The target is an anti-sigma factor antagonist from Rhodospirillales.

Target sequence: MDFKTTNTGDATEVGMTGRLEFTDHDRLRDIVELLETPGMRRFIIEMSGLEFIDSAGLGMLLILQEEAETRNIKMIVRCPPGDVRRSIDLARLGEILTLEA

Starting nanobody, numbered sequentially rather than by an antibody scheme: QVQLVESGGGLVQAGGSLRLSCAVSGRTFGLLSVGWFRQAPGKEREFVAGITWDGSSTYVADSAKGRFTISRDNAKNSVYLQMDSLKPEDTALYYCAAAYLLPLSLISIEEGYPYWGQGTQVTVSS

Computed backbone of the complex, before any changes:
Amino acid sequence: MDFKTTNTGDATEVGMTGRLEFTDHDRLRDIVELLETPGMRRFIIEMSGLEFIDSAGLGMLLILQEEAETRNIKMIVRCPPGDVRRSIDLARLGEILTLEA
Amino acid sequence: QVQLVESGGGLVQAGGSLRLSCAVSGRTFGLLSVGWFRQAPGKEREFVAGITWDGSSTYVADSAKGRFTISRDNAKNSVYLQMDSLKPEDTALYYCAAAYLLPLSLISIEEGYPYWGQGTQVTVSS
Repeated sequence: MDFKTTNTGDATEVGMTGRLEFTDHDRLRDIVELLETPGMRRFIIEMSGLEFIDSAGLGMLLILQEEAETRNIKMIVRCPPGDVRRSIDLARLGEILTLEA
Repeated sequence: QVQLVESGGGLVQAGGSLRLSCAVSGRTFGLLSVGWFRQAPGKEREFVAGITWDGSSTYVADSAKGRFTISRDNAKNSVYLQMDSLKPEDTALYYCAAAYLLPLSLISIEEGYPYWGQGTQVTVSS
């Protein structure tokens, strides 16, 4: 998985591309570090460029959600219809994550 | 916040039994896979047993197969390691660890676990 960061006001957007898998746990730490940015109120995970996610990758979204909550940052997951969105829906993560299309 | 507390360790004679408990705090226990690891003095930490978040699958390391059983009780937010036929070589500090949605194929991989307890000591006398 590769990611690009865009800052706009009090929001940080992380655009993910490729595959989010277990081997990305080191990359996850880099994304968590972004939550240390002063003044951040919203954290947006843009998944439209992501082609694949496994259960470990879904777990990484839950880690990011918890880290954002600890810092009083609102995390939003943008995920259009497709295989990645279906994986999120099958795991029923919409009860925990804030999902947008 | 996910926090883990182990209990149930102690001193036991070889051939005896212990049940370790891992109490997991937080609102997301039903999404957490749990693994037990152990570290003997002077040795690397090693995997013992693991259970997936939904309880559908378990895996026990070869050194403990047939002797140790892992289970979970979602009503108590707890995971248990039943240890039977204990041997002196089972002496170690035992840790529970948790990870969201970790599948059985990855359950033994220490690097997959972001959340760790402080450990409970098990000592097996000969």

All structures and outcomes here are computed predictions, not measurements, and real binding may differ.

## Mutant 1

Q: Do Y100L and G112T make this nanobody a better binder?

A: No, they are predicted to make it far worse. In the starting design, Tyr100 in the binder's CDR3 loop lies against target Gly59 and Leu62 and hydrogen-bonds to Glu66, while binder Gly112 grazes target Phe22. Leucine cannot form that hydrogen bond, and threonine restricts the backbone more than glycine does. The mutant has no reliable bound position, so the cause is unclear. The starting design remains the current lead.

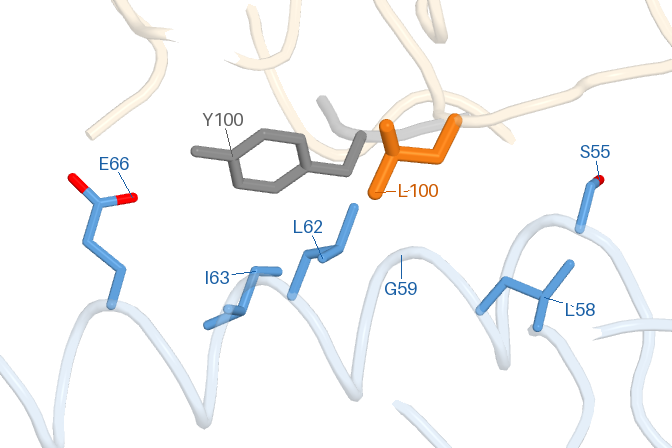
Y100L near target Gly59, Leu62 and Glu66, with the old side chain gray, the new one orange and target residues blue. In every panel, a dashed line is a polar contact in that particular model; only those that persist from model to model count as bonds in the text.

## Mutant 2

Q: For binding to the target, is the L102E, E111S mutant an upgrade or a downgrade?

A: A predicted downgrade. Binder Leu102 rests on target Phe22, and binder Glu111 brushes Phe22 and His25; neither replacement keeps a stable contact. Binder Ile109 also leaves Phe22, and binder Leu101 loses its hold on target Ser55, although CDR1 gains contacts with target Leu93 and Ile96. A charged glutamate is plausibly a poor partner for the nonpolar Phe22 ring.

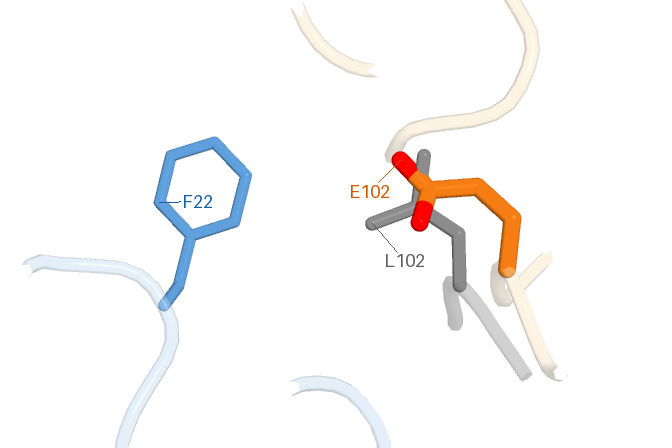
L102E beside target Phe22.

## Mutant 3

Q: What is the expected binding outcome of L31G with L106I?

A: Probably diminished binding. In CDR1, Leu31 lightly touches target Leu62 and Ile96, and glycine has no side chain to reach them. Binder residue 106 meets target Phe22 as either leucine or isoleucine. Elsewhere, binder Tyr115 gains a hydrogen bond to target Glu67, while binder Leu101 stops packing against target Ser55. The loss of nonpolar surface at 31 may contribute.

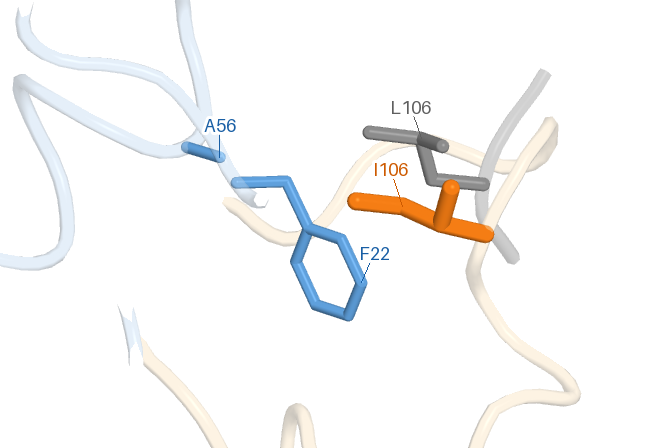
L106I beside target Phe22 and Ala56.

## Mutant 4

Q: Do S56G and I109L make the nanobody a better binder?

A: No, predicted binding is about the same. Position 56, in CDR2, makes no lasting target contact before or after. Binder Leu109 sits against target Phe22 as isoleucine does, and binder Glu111 settles onto that ring too. Swapping one nonpolar side chain for another of the same size appears tolerated at 109, but neither mutation is kept.

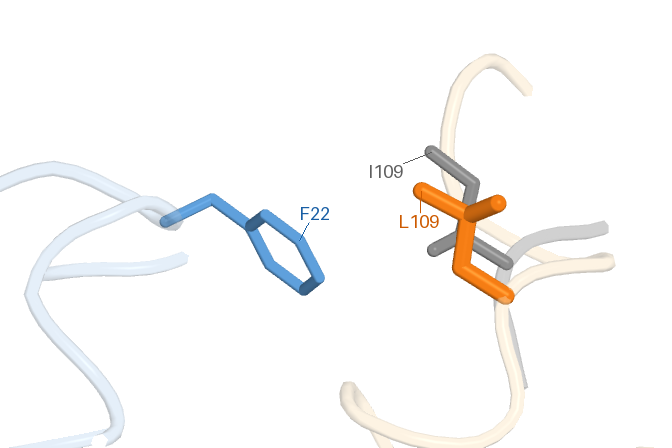
I109L beside target Phe22.

## Mutant 5

Q: Is the Y100D, G112D mutant an upgrade or a downgrade for binding?

A: A large downgrade, as modelled. No dependable complex emerges, so the new contacts are unknown. Aspartate at binder position 100 would put a negative charge near target Leu62 and the like-charged Glu66, and at 112 it would put one near target Phe22. Either could be costly, since charged groups resist giving up their surrounding water.

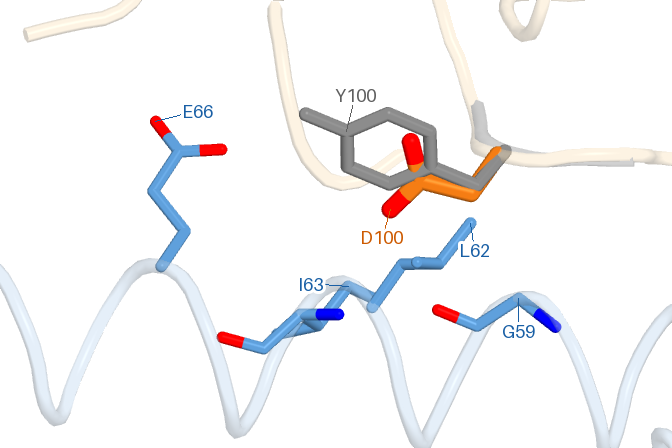
Y100D laid onto the earlier design's pose, near target Gly59, Leu62, Ile63 and Glu66.

## Mutant 6

Q: What is expected to happen to binding with I109T and G112F?

A: It probably weakens. Binder Ile109 leans on target Phe22, but the smaller, more polar threonine does not hold that contact. Binder Phe112 now lies against the ring that glycine only skims. The new aromatic contact may fail to repay the loss at 109, or the loop may prefer glycine's flexibility at 112.

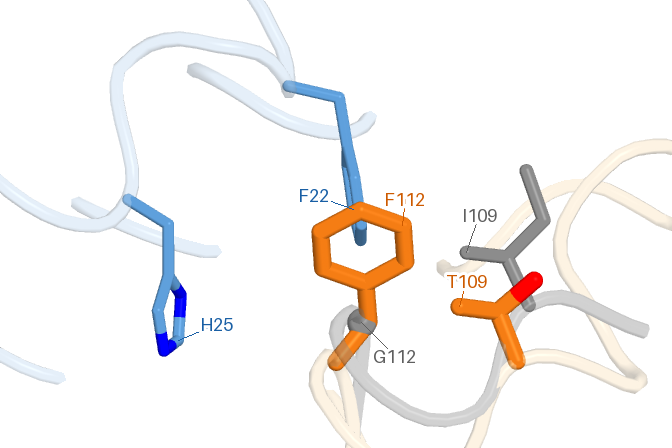
G112F and I109T near target Phe22 and His25.

## Mutant 7

Q: Do T28V and Y100F make for a better binder?

A: No, the prediction is essentially unchanged. Binder residue 28 only grazes target Ile96 either way. Lacking tyrosine's hydroxyl, binder Phe100 gives up the hydrogen bond to target Glu66, but it still covers Gly59 and Leu62 and adds Ile63. Binder Leu101 loses its packing against target Ser55. The result suggests that the hydrogen bond is dispensable, and the current lead stays as it is.

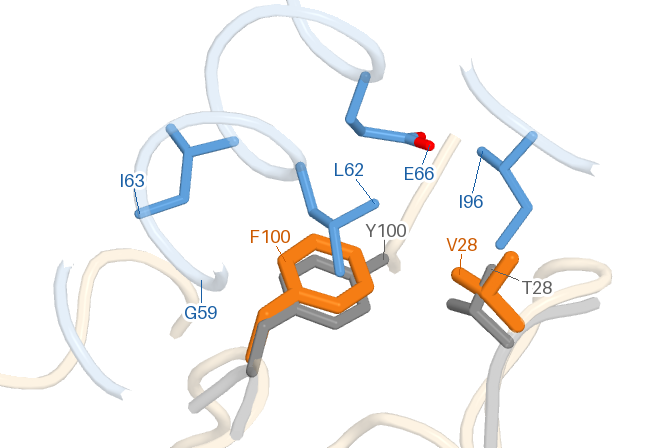
Y100F and T28V with target Gly59, Leu62, Ile63, Glu66 and Ile96.

## Mutant 8

Q: For binding, is Y100T with L101A an upgrade or a downgrade?

A: A steep predicted downgrade. In the current lead, binder Leu101 nestles against target Ser55 and Leu58 and makes a backbone hydrogen bond to Ser55, while binder Tyr100 covers the adjoining stretch of helix. The mutant cannot be placed on the target with confidence. Shortening both neighbors at once may remove too much contact surface.

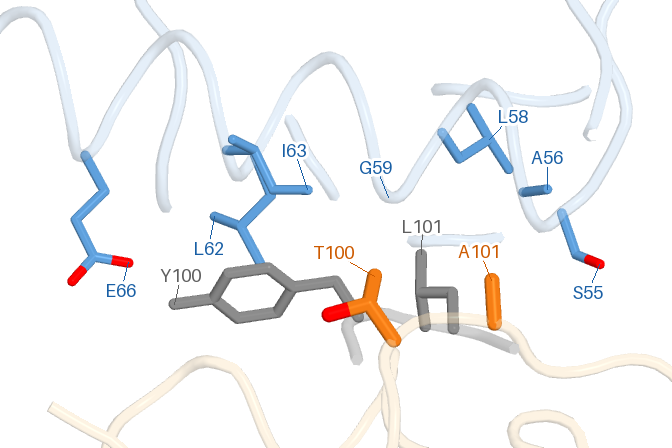
Y100T and L101A near target Ser55, Leu58, Gly59, Leu62 and Glu66.

## Mutant 9

Q: What is the expected binding outcome of T28Y with L31F?

A: Probably improved binding. Both CDR1 positions start with only glancing contacts. Binder Tyr28 now lies against target Glu69 and Ile96 and hydrogen-bonds to Glu69, while binder Phe31 presses on target Leu62, Leu93 and Ile96. Binder Leu101 stops packing against target Ser55. The larger side chains seem to fill out a mostly nonpolar patch, though their separate shares are unknown. Both mutations carry forward into the current lead.

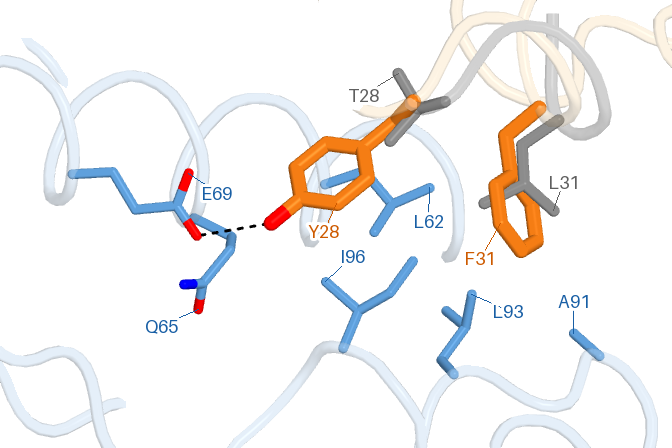
L31F and T28Y near target Leu62, Glu69, Leu93 and Ile96.

## Mutant 10

Q: Do R27N and Y100H make the current lead a better binder?

A: No, a far worse one is predicted. Binder Arg27 only brushes target Glu69 in the current lead, and asparagine is similarly distant from Glu66 and Glu69. Binder His100 keeps tyrosine's contacts with target Gly59 and Leu62 but loses Ile63 and the hydrogen bond to Glu66. Placing a more polar ring on nonpolar surface could hurt, as could removing a positive charge near the glutamates.

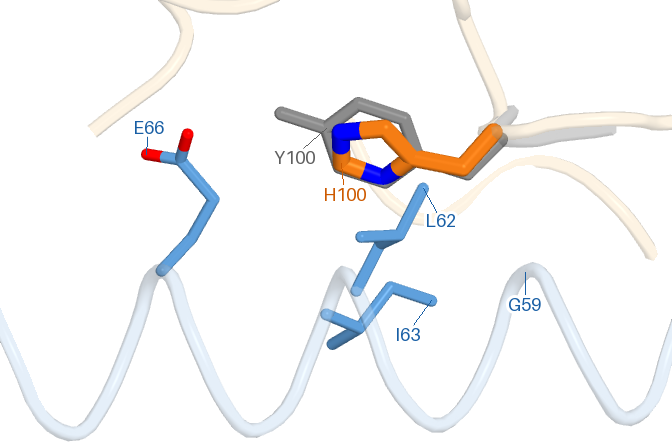
Y100H beside target Gly59, Leu62, Ile63 and Glu66.

## Mutant 11

Q: Is the Y100N, L102F mutant a binding upgrade or a downgrade?

A: A large computed downgrade. Binder Asn100 stays on target Gly59 and Leu62 and hydrogen-bonds to the Gly59 backbone, but loses tyrosine's contacts with Ile63 and Glu66. Binder residue 102 meets target Phe22 before and after. The new hydrogen bond may not cover the cost of burying a polar amide, although the bulkier Phe102 could also be responsible.

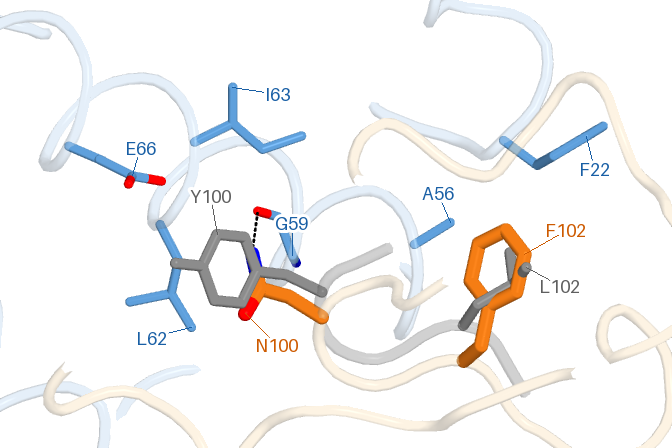
Y100N and L102F near target Phe22, Gly59, Leu62, Ile63 and Glu66.

## Mutant 12

Q: What binding outcome is expected from P103R and G112N?

A: Probably much weaker binding. Binder Arg103 and Asn112 make fuller contact with target Ser55 and Phe22, respectively, than the residues they replace. However, binder Leu102 and Ile109 both come away from Phe22. Proline and glycine have unusual backbone preferences, so one or both may shape CDR3 to present its nonpolar side chains.

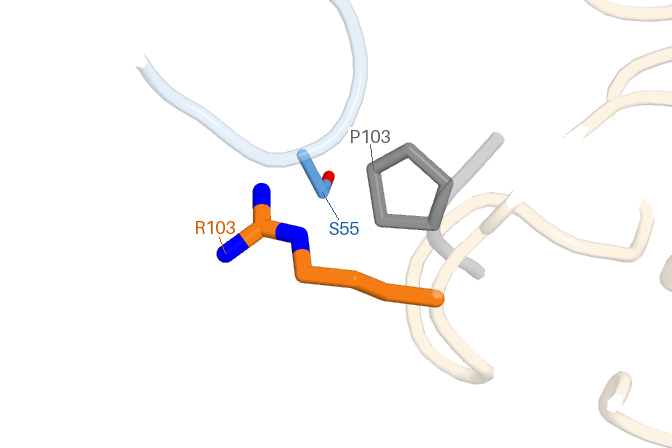
P103R beside target Ser55.

## Mutant 13

Q: Do P114A and Y115L make this a better binder?

A: No, a worse one, by prediction. Binder Pro114 and Tyr115 both rest on target Ile63, and the tyrosine hydrogen-bonds to target Glu66. Neither replacement stays in touch with the target. Alanine and leucine are nonpolar, but they apparently lack the reach or shape that this end of CDR3 needs.

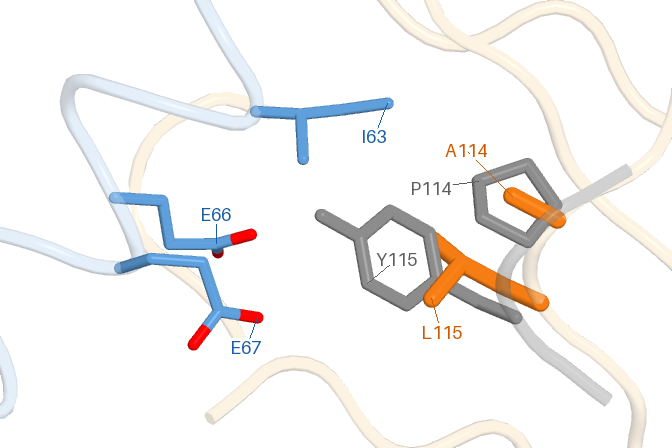
Y115L and P114A near target Ile63, Glu66 and Glu67.

## Mutant 14

Q: For binding to the target, is Y28T with L106Y an upgrade or a downgrade?

A: A predicted upgrade. Returning binder position 28 to threonine gives up target Glu69 but keeps contact with Ile96. Binder Tyr106 takes over leucine's place on target Phe22, and binder Leu101 again packs against target Ser55. Ring-against-ring packing at Phe22 is a plausible benefit, but L106Y is not tested alone. This becomes the current lead, differing from the start by L31F and L106Y.

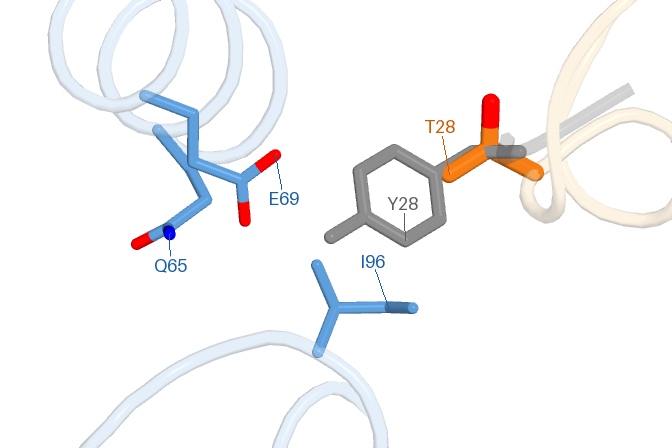
Y28T near target Gln65, Glu69 and Ile96.

## Mutant 15

Q: What is the expected binding outcome of T28I with Y100G?

A: Probably improved binding. Binder Ile28 keeps the contact with target Ile96 and adds Glu66. Binder Tyr100 covers target Gly59, Leu62 and Ile63 in the current lead, whereas glycine only skims the helix. Other binder residues gain ground: Leu101 reaches target Leu62, Glu111 meets target His25, and Tyr115 rests on target Ile63.

Glycine may let the loop settle closer, with neighbors covering the surface that the ring vacates, in a way that medium-sized side chains do not. The gain could also come from Ile28, or depend on the mutations already present. Both mutations join the current lead.

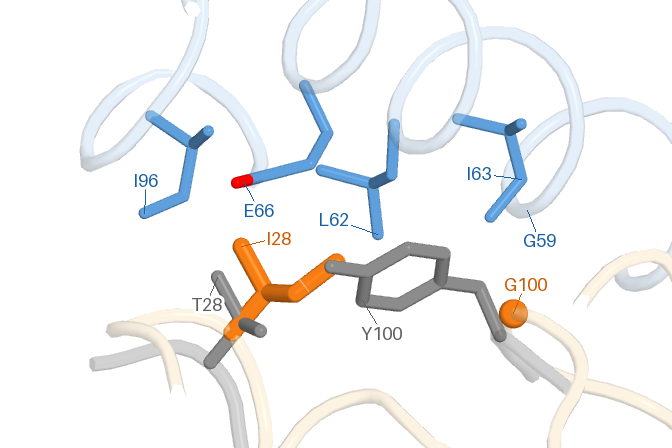
Y100G and T28I with target Gly59, Leu62, Ile63, Glu66 and Ile96.

## Mutant 16

Q: Do Y106K and Y115H make the current lead a better binder?

A: No, it is predicted to be far worse. Binder Lys106 trades packing against target Phe22 for a salt bridge to Asp26. Binder His115 retains the hydrogen bond to target Glu67 but leaves Ile63, while binder Ile28 picks up target Leu62. Salt bridges exposed to water often contribute little, so this one may not make up for the lost nonpolar contacts.

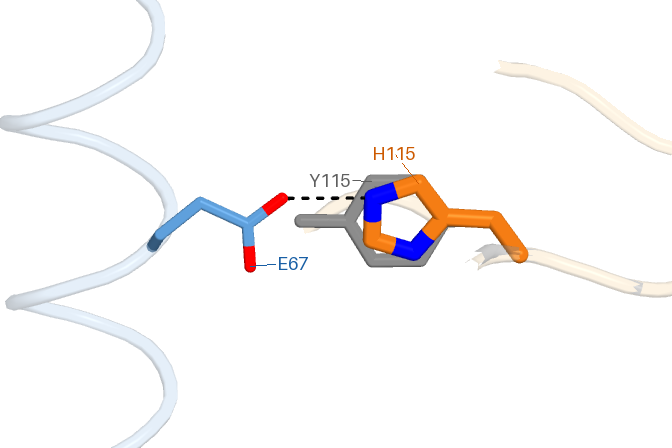
Y115H beside target Glu67, with the old binder laid onto the new pose.

## Mutant 17

Q: Is the G100L, Y106N mutant an upgrade or a downgrade for binding?

A: A large predicted downgrade. Binder Leu100 makes fuller contact than glycine, lying on target Gly59, Leu62 and Ile63. Yet binder Tyr115 loses target Ile63 and Glu67, and binder Ile28 loses target Ile96. Binder Asn106 still touches target Phe22, but with a small polar amide in place of a ring. Leucine may displace other binder residues, asparagine may suit Phe22 poorly, or both.

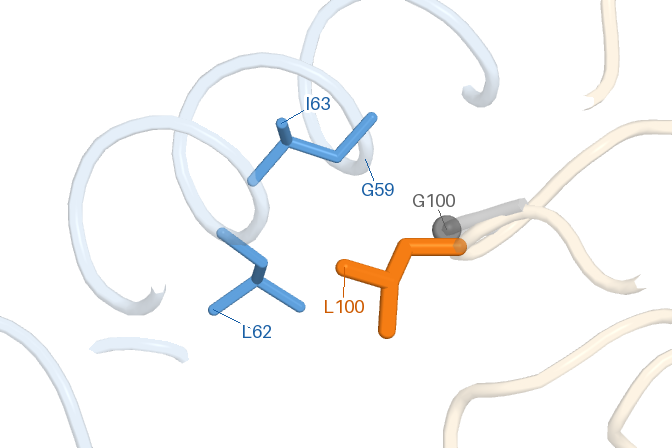
G100L beside target Gly59, Leu62 and Ile63.

## The resulting design

The best design is mutant 15, which carries T28I, L31F, Y100G and L106Y. It is predicted to bind far better than the starting nanobody, and its interface is modelled with confidence.

Final sequence: QVQLVESGGGLVQAGGSLRLSCAVSGRIFGFLSVGWFRQAPGKEREFVAGITWDGSSTYVADSAKGRFTISRDNAKNSVYLQMDSLKPEDTALYYCAAAGLLPLSYISIEEGYPYWGQGTQVTVSS

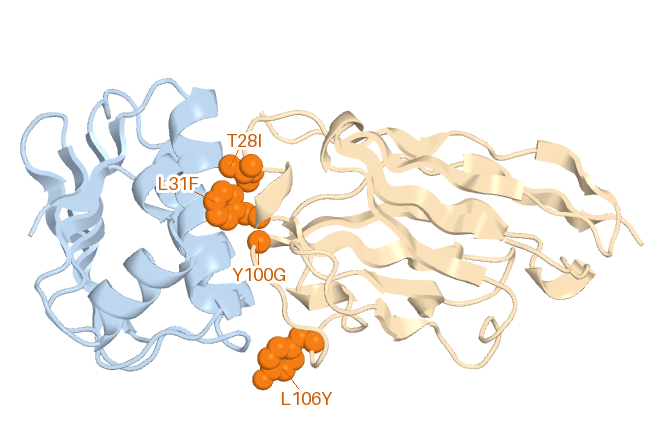
The final complex, with the target pale blue, the binder pale orange and side chains that differ from the start as orange spheres.

## What this target wants

The predictions favor nonpolar coverage of three neighboring areas. Because the mutations come in pairs, preferences at single positions are inferences.

Around target Phe22, they favor hydrophobic or aromatic binder residues: Leu102, Tyr106, and isoleucine or leucine at 109. On the patch formed by target Leu62, Leu93 and Ile96, they favor substantial nonpolar side chains in CDR1, namely Phe31 and Ile28. At its edge, binder Arg27 forms a salt bridge with target Glu69.

Along the target helix from Ser55 to Glu67, binder Leu101 supplies packing and a backbone hydrogen bond. Binder Pro114 and Tyr115 cover target Ile63, and the tyrosine also hydrogen-bonds to Glu67. At binder position 100, tyrosine and phenylalanine appear comparable in the starting design, while the best design has glycine there, alongside Ile28.

The predictions disfavor every mutant with leucine, aspartate, threonine, histidine or asparagine at binder position 100, and every one that replaces binder Pro103 or Gly112. They also argue against charged or small polar residues at 102, 106 and 109, and against trimming 31, 101, 114 or 115. A new hydrogen bond or salt bridge is a poor predicted trade when it costs nonpolar packing.